# Designing a minibinder for a DUF2188 domain-containing protein

The target is a bacterial DUF2188 domain-containing protein: MAKSGRTVSQRDDGTWANQKDGGRRATSLHKSQKQAADAARQNLKIEGGGELKIKNEDGKIRQKDTIAPAKDPFPPNG

The starting binder: DEIFAFLEEGLRSDDEAVSRRAREILKELVRAAFEDPDKWLEYSSSINNIINIAIQGSRPKSREAARKLHEQISEYEDD

A model of the two together, with the target as the first chain:
Amino acid sequence: MAKSGRTVSQRDDGTWANQKDGGRRATSLHKSQKQAADAARQNLKIEGGGELKIKNEDGKIRQKDTIAPAKDPFPPNG
Amino acid sequence: DEIFAFLEEGLRSDDEAVSRRAREILKELVRAAFEDPDKWLEYSSSINNIINIAIQGSRPKSREAARKLHEQISEYEDD
């Protein structure tokens, strides 16, 4: 099945978006690239891990990170 | 601002009345943000942060509520 992934990019209004790959709208908007990347990493952890791509202001991919799942993203009861 | 601080702490509270109220308010905030793009722009980072914290927390009802909201937001993001 499709791998989980998220992209951090800057919008025309200057805010930084954390958006799942293939989505039509951002999950969250942030003042800085770092804040958006931190949020995307947390999202990927609870989503079972995946790839984070960070684009700079010109739209080129500046960084790719592989994010491991949270140790217990949906901990079992009991 | 003050409401988000309440949500972050309330969703983890051992007091069921407090944690239930926090879950209710979070659900209403998400629904309101779906209906109003200006609220989505303003609140999305706080809502996302709170959901991530609650999913990873120790309160089962708060985890379940946050997981359901995460799924609803994921569907909203695809529209």

Every structure and binding outcome here is a computed prediction, not a measurement.

## 1. W40F/S58R

Which direction does predicted affinity move with W40F/S58R? Sharply upward. In the binder's third helix, W40 only grazes target A26 and T27, whereas F40 rests against both and against L29. The smaller ring may fit this stretch better. Loop residue 58 goes from no steady contact to brushing target F74. Binder F34 also engages target R25, and binder S45 meets target H30. Neither substitution is tested alone, and both carry forward in the best design so far.

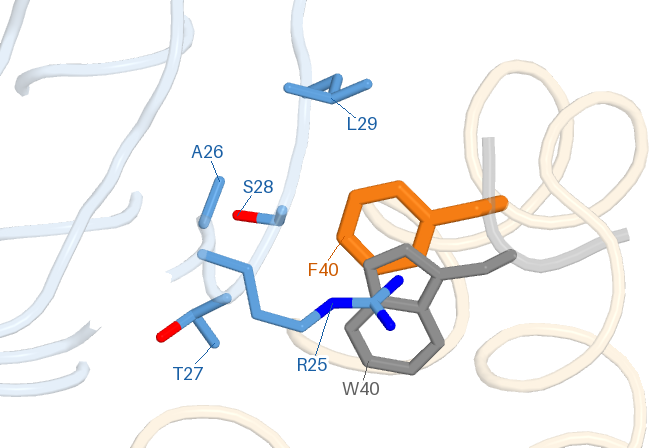
W40F beside target R25 through L29, with the old side chain gray, the new one orange and target residues blue. Only one of the repeated predictions is pictured each time, with dashes for its possible hydrogen bonds; the text goes by what most predictions agree on, which may be fewer bonds.

## 2. R58L/E77D

Does R58L/E77D make the binder stickier? No, it is predicted to be less sticky. E77, in the fourth helix, forms a salt bridge with target K20, pairs backbones with R24, lies against R25 and hydrogen-bonds to T27. Aspartate keeps the charge but only skims R24, which suggests that reach matters. L58 also gives up the light touch on target F74.

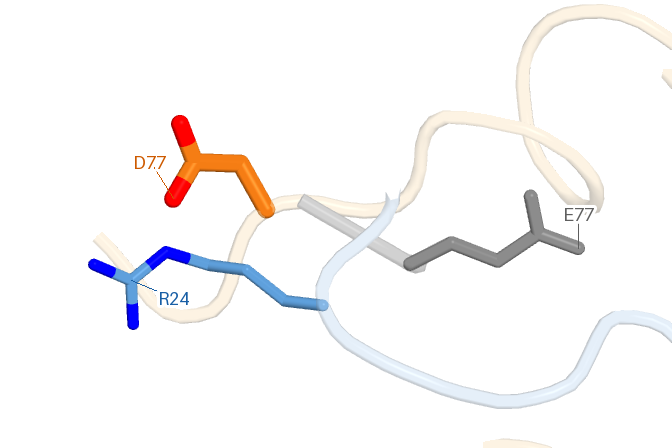
E77D near target R24, with the old binder overlaid on the new pose.

## 3. R63F/D78W

Is R63F/D78W predicted to strengthen or weaken binding? To weaken it. Both sites are in the fourth helix. F63 makes less contact with target F74 than the arginine does, and W78 trades a salt bridge with target K20 for a glancing touch on R24. Binder E77 loses its backbone pairing with target R24, so the bulky ring may be unsettling its neighbor.

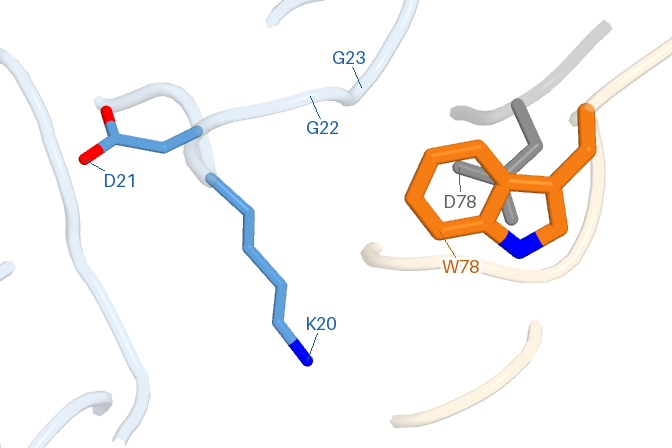
D78W with target K20, D21, G22 and G23.

## 4. D78S/D79Q

Is predicted binding lower or higher after D78S/D79Q? Higher. At the binder's tip, S78 gives up the salt bridge with target K20 and just brushes R24, while Q79 brushes R24 as the aspartate did. The contacts don't explain the gain, but the salt bridge is evidently dispensable. This mutant becomes the best design so far, and both substitutions carry forward.

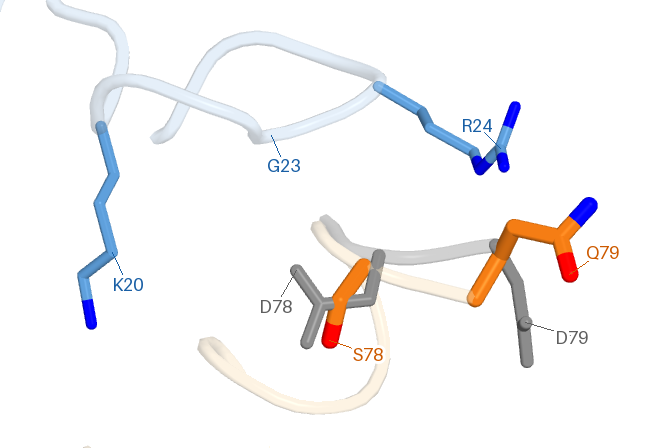
D78S/D79Q with target K20, G23 and R24.

## 5. I73V/E77R

What happens to affinity when I73V/E77R is introduced? In the model, it falls steeply. V73, in the fourth helix, sits more firmly on target T27 than the isoleucine does, but R77 keeps none of the glutamate's contacts with target R24, R25 and T27. A positive side chain is plausibly unwelcome beside those arginines.

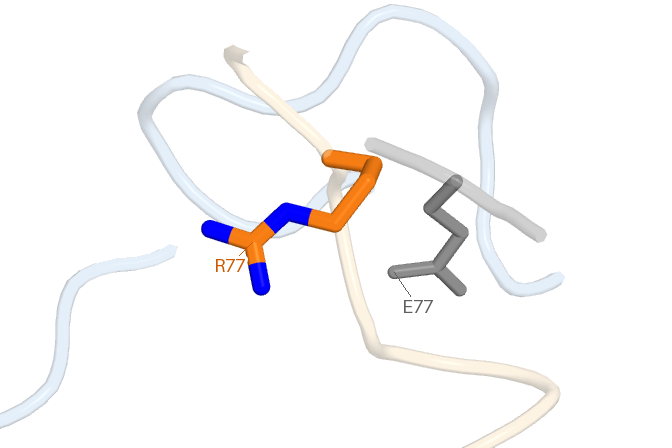
E77R, with the old binder overlaid on the new pose and no target residue close enough to draw.

## 6. N48H/E77R

Does N48H/E77R tend to improve or spoil binding? It is predicted to spoil it badly. In the third helix, N48 lies against target S28 and hydrogen-bonds to N43. Histidine keeps both and adds a bond to the backbone of target A39, but binder N52 loses its own bond to N43. R77 again finds no steady partner, so the histidine's share of the loss is unclear.

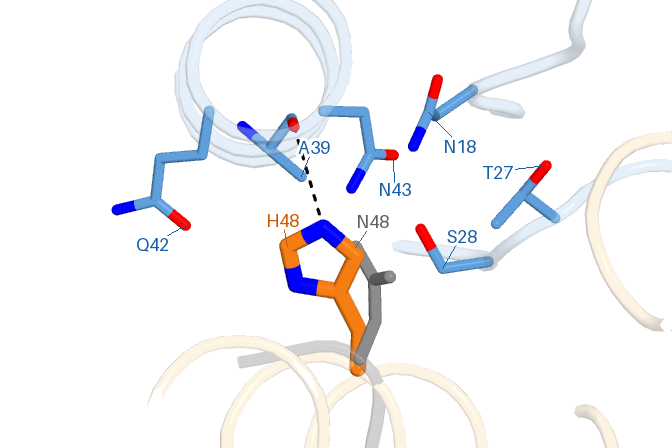
N48H among target N18, T27, S28, A39, Q42 and N43.

## 7. N48H/N52W

Which way does N48H/N52W move predicted affinity? Far downward. These asparagines sit a turn apart on the third helix, and both hydrogen-bond to target N43. With rings in their place, the model cannot position the binder reliably, so there are no new contacts to trust. Crowding against the target's helix is one possible cause.

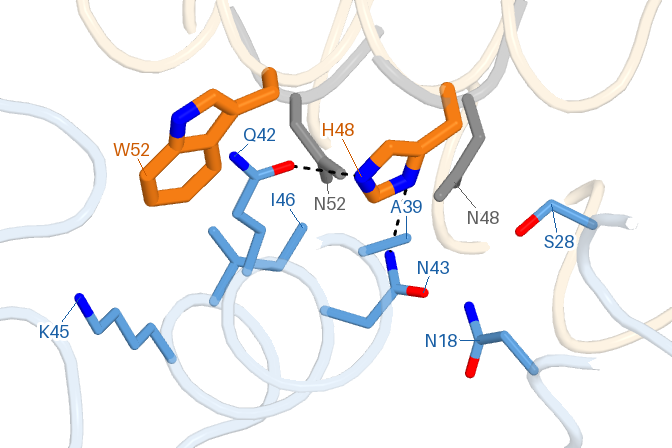
N48H/N52W with target N18, S28, A39, Q42, N43, K45 and I46.

## 8. N52W/Y76H

Is the binder stickier with N52W/Y76H? No, the prediction is less sticky. W52 spreads over target Q42, K45 and I46 but lacks the asparagine's hydrogen bond to N43, and binder Q56 loses contact with I46. In the fourth helix, residue 76 merely shifts its light touch from target R25 to R24. Extra surface at 52 seems a poor exchange for a polar fit.

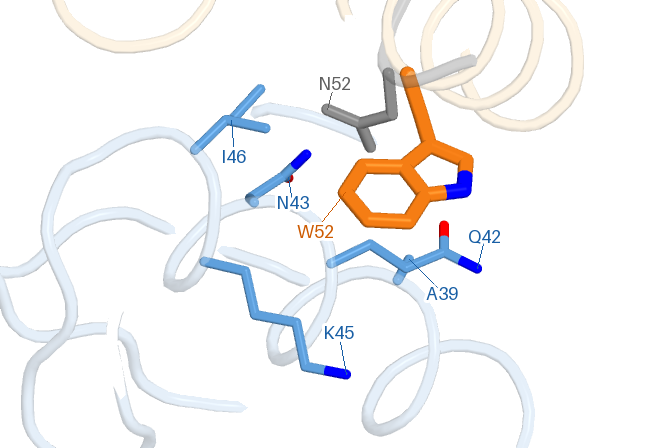
N52W with target A39, Q42, N43, K45 and I46.

## 9. A32I/E77R

Should we expect A32I/E77R to strengthen or weaken binding? The model says weaken. Residue 32, in the second helix, has no steady target contact before or after. R77 now lies against target R24, positive beside positive, and the glutamate's hydrogen bonds are gone. The loss is milder than in the earlier E77R mutants, but all of them point to arginine being a poor match here.

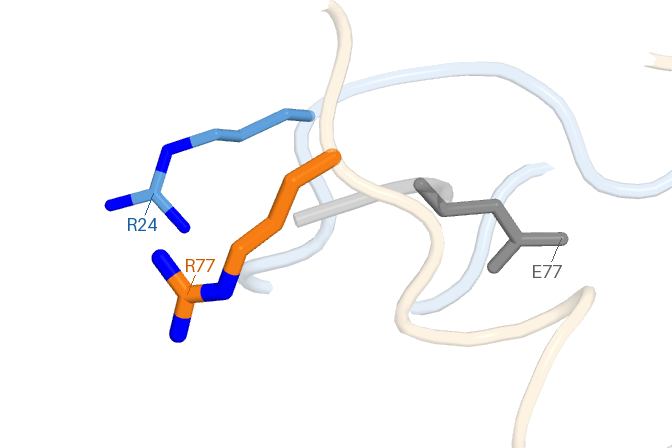
E77R beside target R24, with the old binder overlaid on the new pose.

## 10. I73L/Q79E

Does I73L/Q79E leave binding lower or higher? Much lower, by prediction. L73 grazes target A26 and T27, little different from the isoleucine's touch on T27. The terminal E79 drifts from target R24 despite their opposite charges. The larger changes are indirect: binder F34, S74 and E77 lose hydrogen bonds to target R25, K20 and R24, respectively. Which substitution causes this is unresolved.

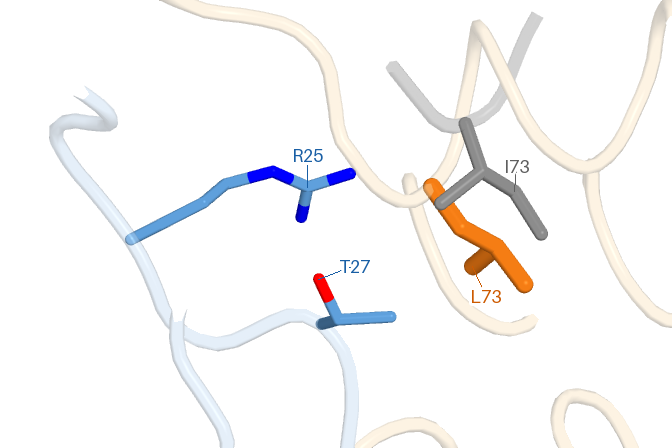
I73L with target R25 and T27.

## 11. F34W/F40Y

What becomes of affinity with F34W/F40Y? Computed affinity falls. In the second helix, W34 lies against target R25 and accepts a backbone hydrogen bond from it, just as the phenylalanine does. Y40 keeps target L29, reaches R25 and bonds to the backbone of A26, but no longer rests on T27. Binder S45 also leaves target H30. The added hydroxyl may shift the ring from its better seat, though W34 could contribute.

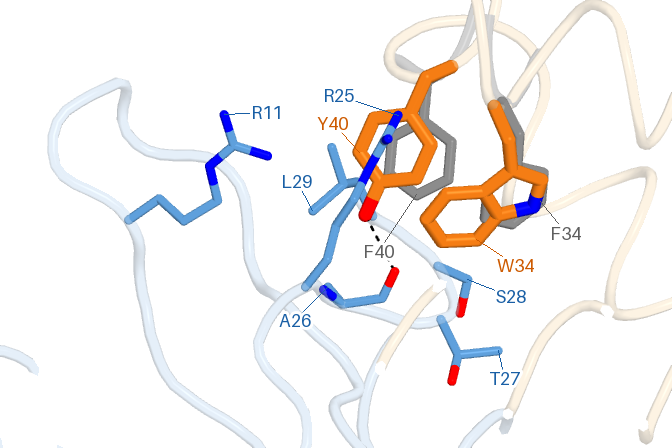
F34W/F40Y with target R11 and R25 through L29.

## 12. A33W/N52L

Would A33W/N52L improve or spoil binding? It is expected to spoil it considerably. L52 keeps contact with target Q42 and N43 and adds I46, but its hydrocarbon side chain cannot hydrogen-bond to N43. In the second helix, W33 skims target T27 where the alanine skims R25, and neighboring binder F34 loses its hold on R25. Either disruption could matter.

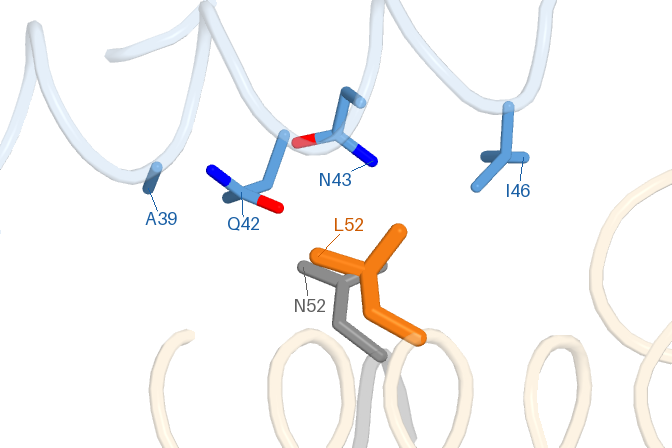
N52L with target A39, Q42, N43 and I46.

## 13. S44T/N48F

Where does predicted affinity go with S44T/N48F? Steeply down. Third-helix residues S44 and N48 both lie against target S28, and they hydrogen-bond to the target's L29 backbone and N43, respectively. The mutant yields no dependable bound arrangement. Both replacements are larger, and phenylalanine has no polar group, so a tight, polar site is a reasonable inference.

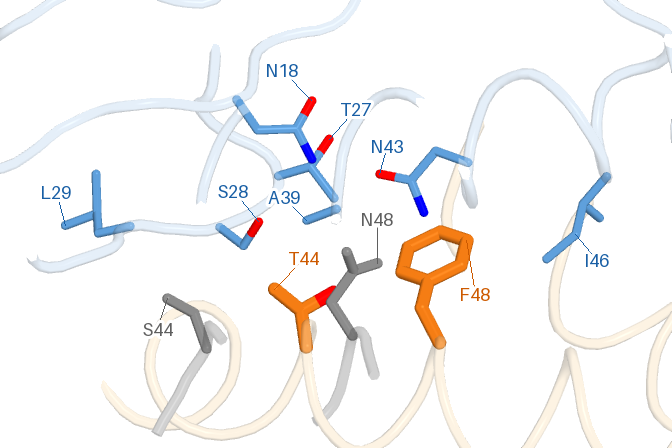
S44T/N48F with target N18, T27, S28, L29, A39, N43 and I46.

## 14. L41I/Y76F

Does L41I/Y76F make for a stickier binder? No, it is modelled as about equally sticky. In the third helix, L41 brushes target T15 and L29, while I41 brushes D13 and L29. Residue 76 grazes target R25 with or without its hydroxyl. These peripheral sites appear to tolerate conservative changes, and the best design so far stays as it is.

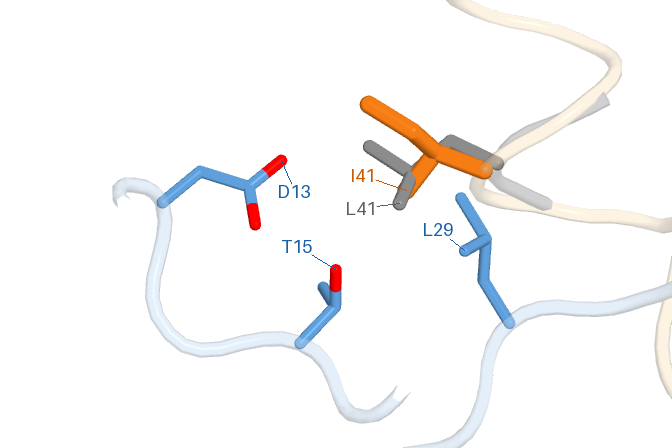
L41I with target D13, T15 and L29.

## 15. F40T/Y76F

Is F40T/Y76F predicted to strengthen binding or weaken it? Weaken it. The small T40 keeps none of the ring's contacts with target A26, T27 and L29. F76 settles onto target R25, while binder F34 comes away from it. Since Y76F is tolerated in the previous mutant, the missing ring at 40 is the likelier cause.

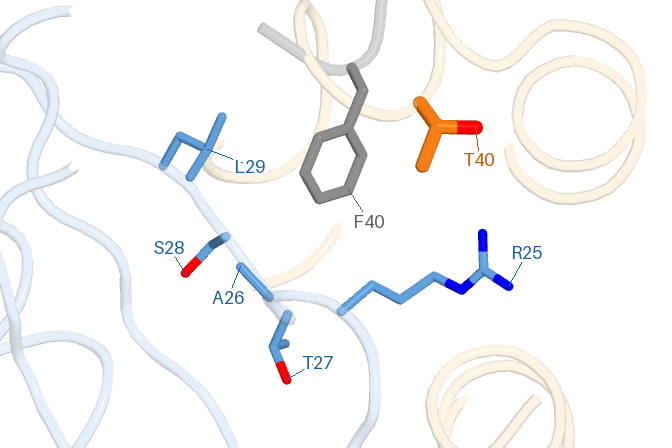
F40T with target R25 through L29.

## 16. S44A/Q79N

Will binding be lower or higher after S44A/Q79N? The model puts it far lower. A44 still meets target S28 but lacks the hydroxyl that bonds to the backbone of target L29. N79 touches target R24 as lightly as the glutamine does and also brushes R25. The missing hydroxyl is the more obvious explanation, although it is not isolated.

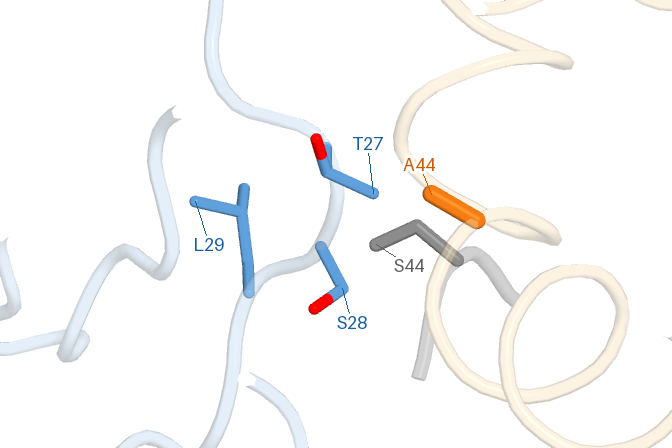
S44A with target T27, S28 and L29.

## 17. N48S/Q79A

What does N48S/Q79A do to affinity? Predicted affinity drops sharply. Serine is polar but seems too short: S48 only skims target T27, S28 and N43, without the asparagine's hydrogen bond. A79 has no steady contact, and binder E77 loses its hold on target R24 and R25. Both ends of the pair of changes may contribute.

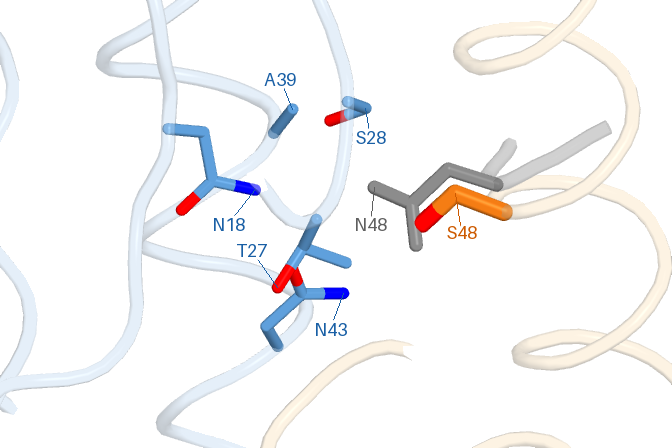
N48S with target N18, T27, S28, A39 and N43.

## What this target wants from a binder

The best design overall is mutant 4, carrying W40F/S58R/D78S/D79Q. It has a confidently modelled interface and is predicted to bind far better than the start.

Its sequence: DEIFAFLEEGLRSDDEAVSRRAREILKELVRAAFEDPDKFLEYSSSINNIINIAIQGRRPKSREAARKLHEQISEYESQ

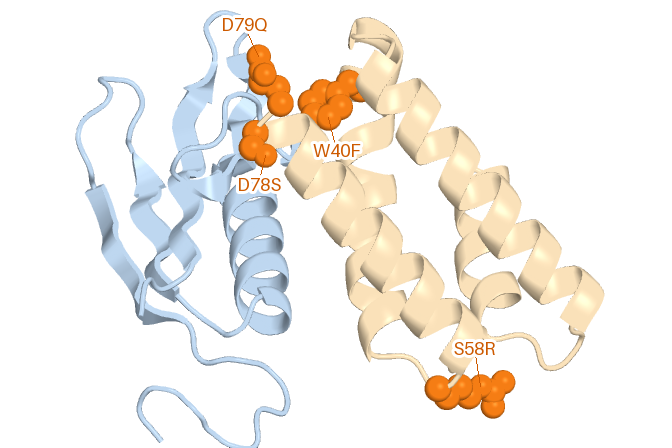
The whole final complex, with the target pale blue, the binder pale orange and side chains that differ from the start as orange spheres.

Because substitutions come in pairs, preferences at single positions are inferences. Along the target's strand, the predictions favor phenylalanine at binder position 40, covering A26, T27 and L29, over tryptophan, tyrosine or threonine. They also favor a small hydroxyl side chain, serine, at 44 to bond to the L29 backbone. Against the target's helix, they favor asparagines at 48 and 52, both bonding to N43.

At the target's positively charged K20, R24 and R25, the predictions favor glutamate at binder position 77, along with an intact bond from binder S74 to K20, which many of the weaker mutants lose. Binder F34 on target R25, S45 on H30, I55 and Q56 on I46, and H70 on I46 and E47 complete the interface, though of these only F34 is varied. Positions 41 and 76 seem to accept conservative changes, and the binder's tip does better with S78 and Q79 than with aspartates.

The predictions argue against arginine or a shorter acid at 77, rings or a shorter side chain at 48, hydrophobic replacements at 52, and losing the serine at 44.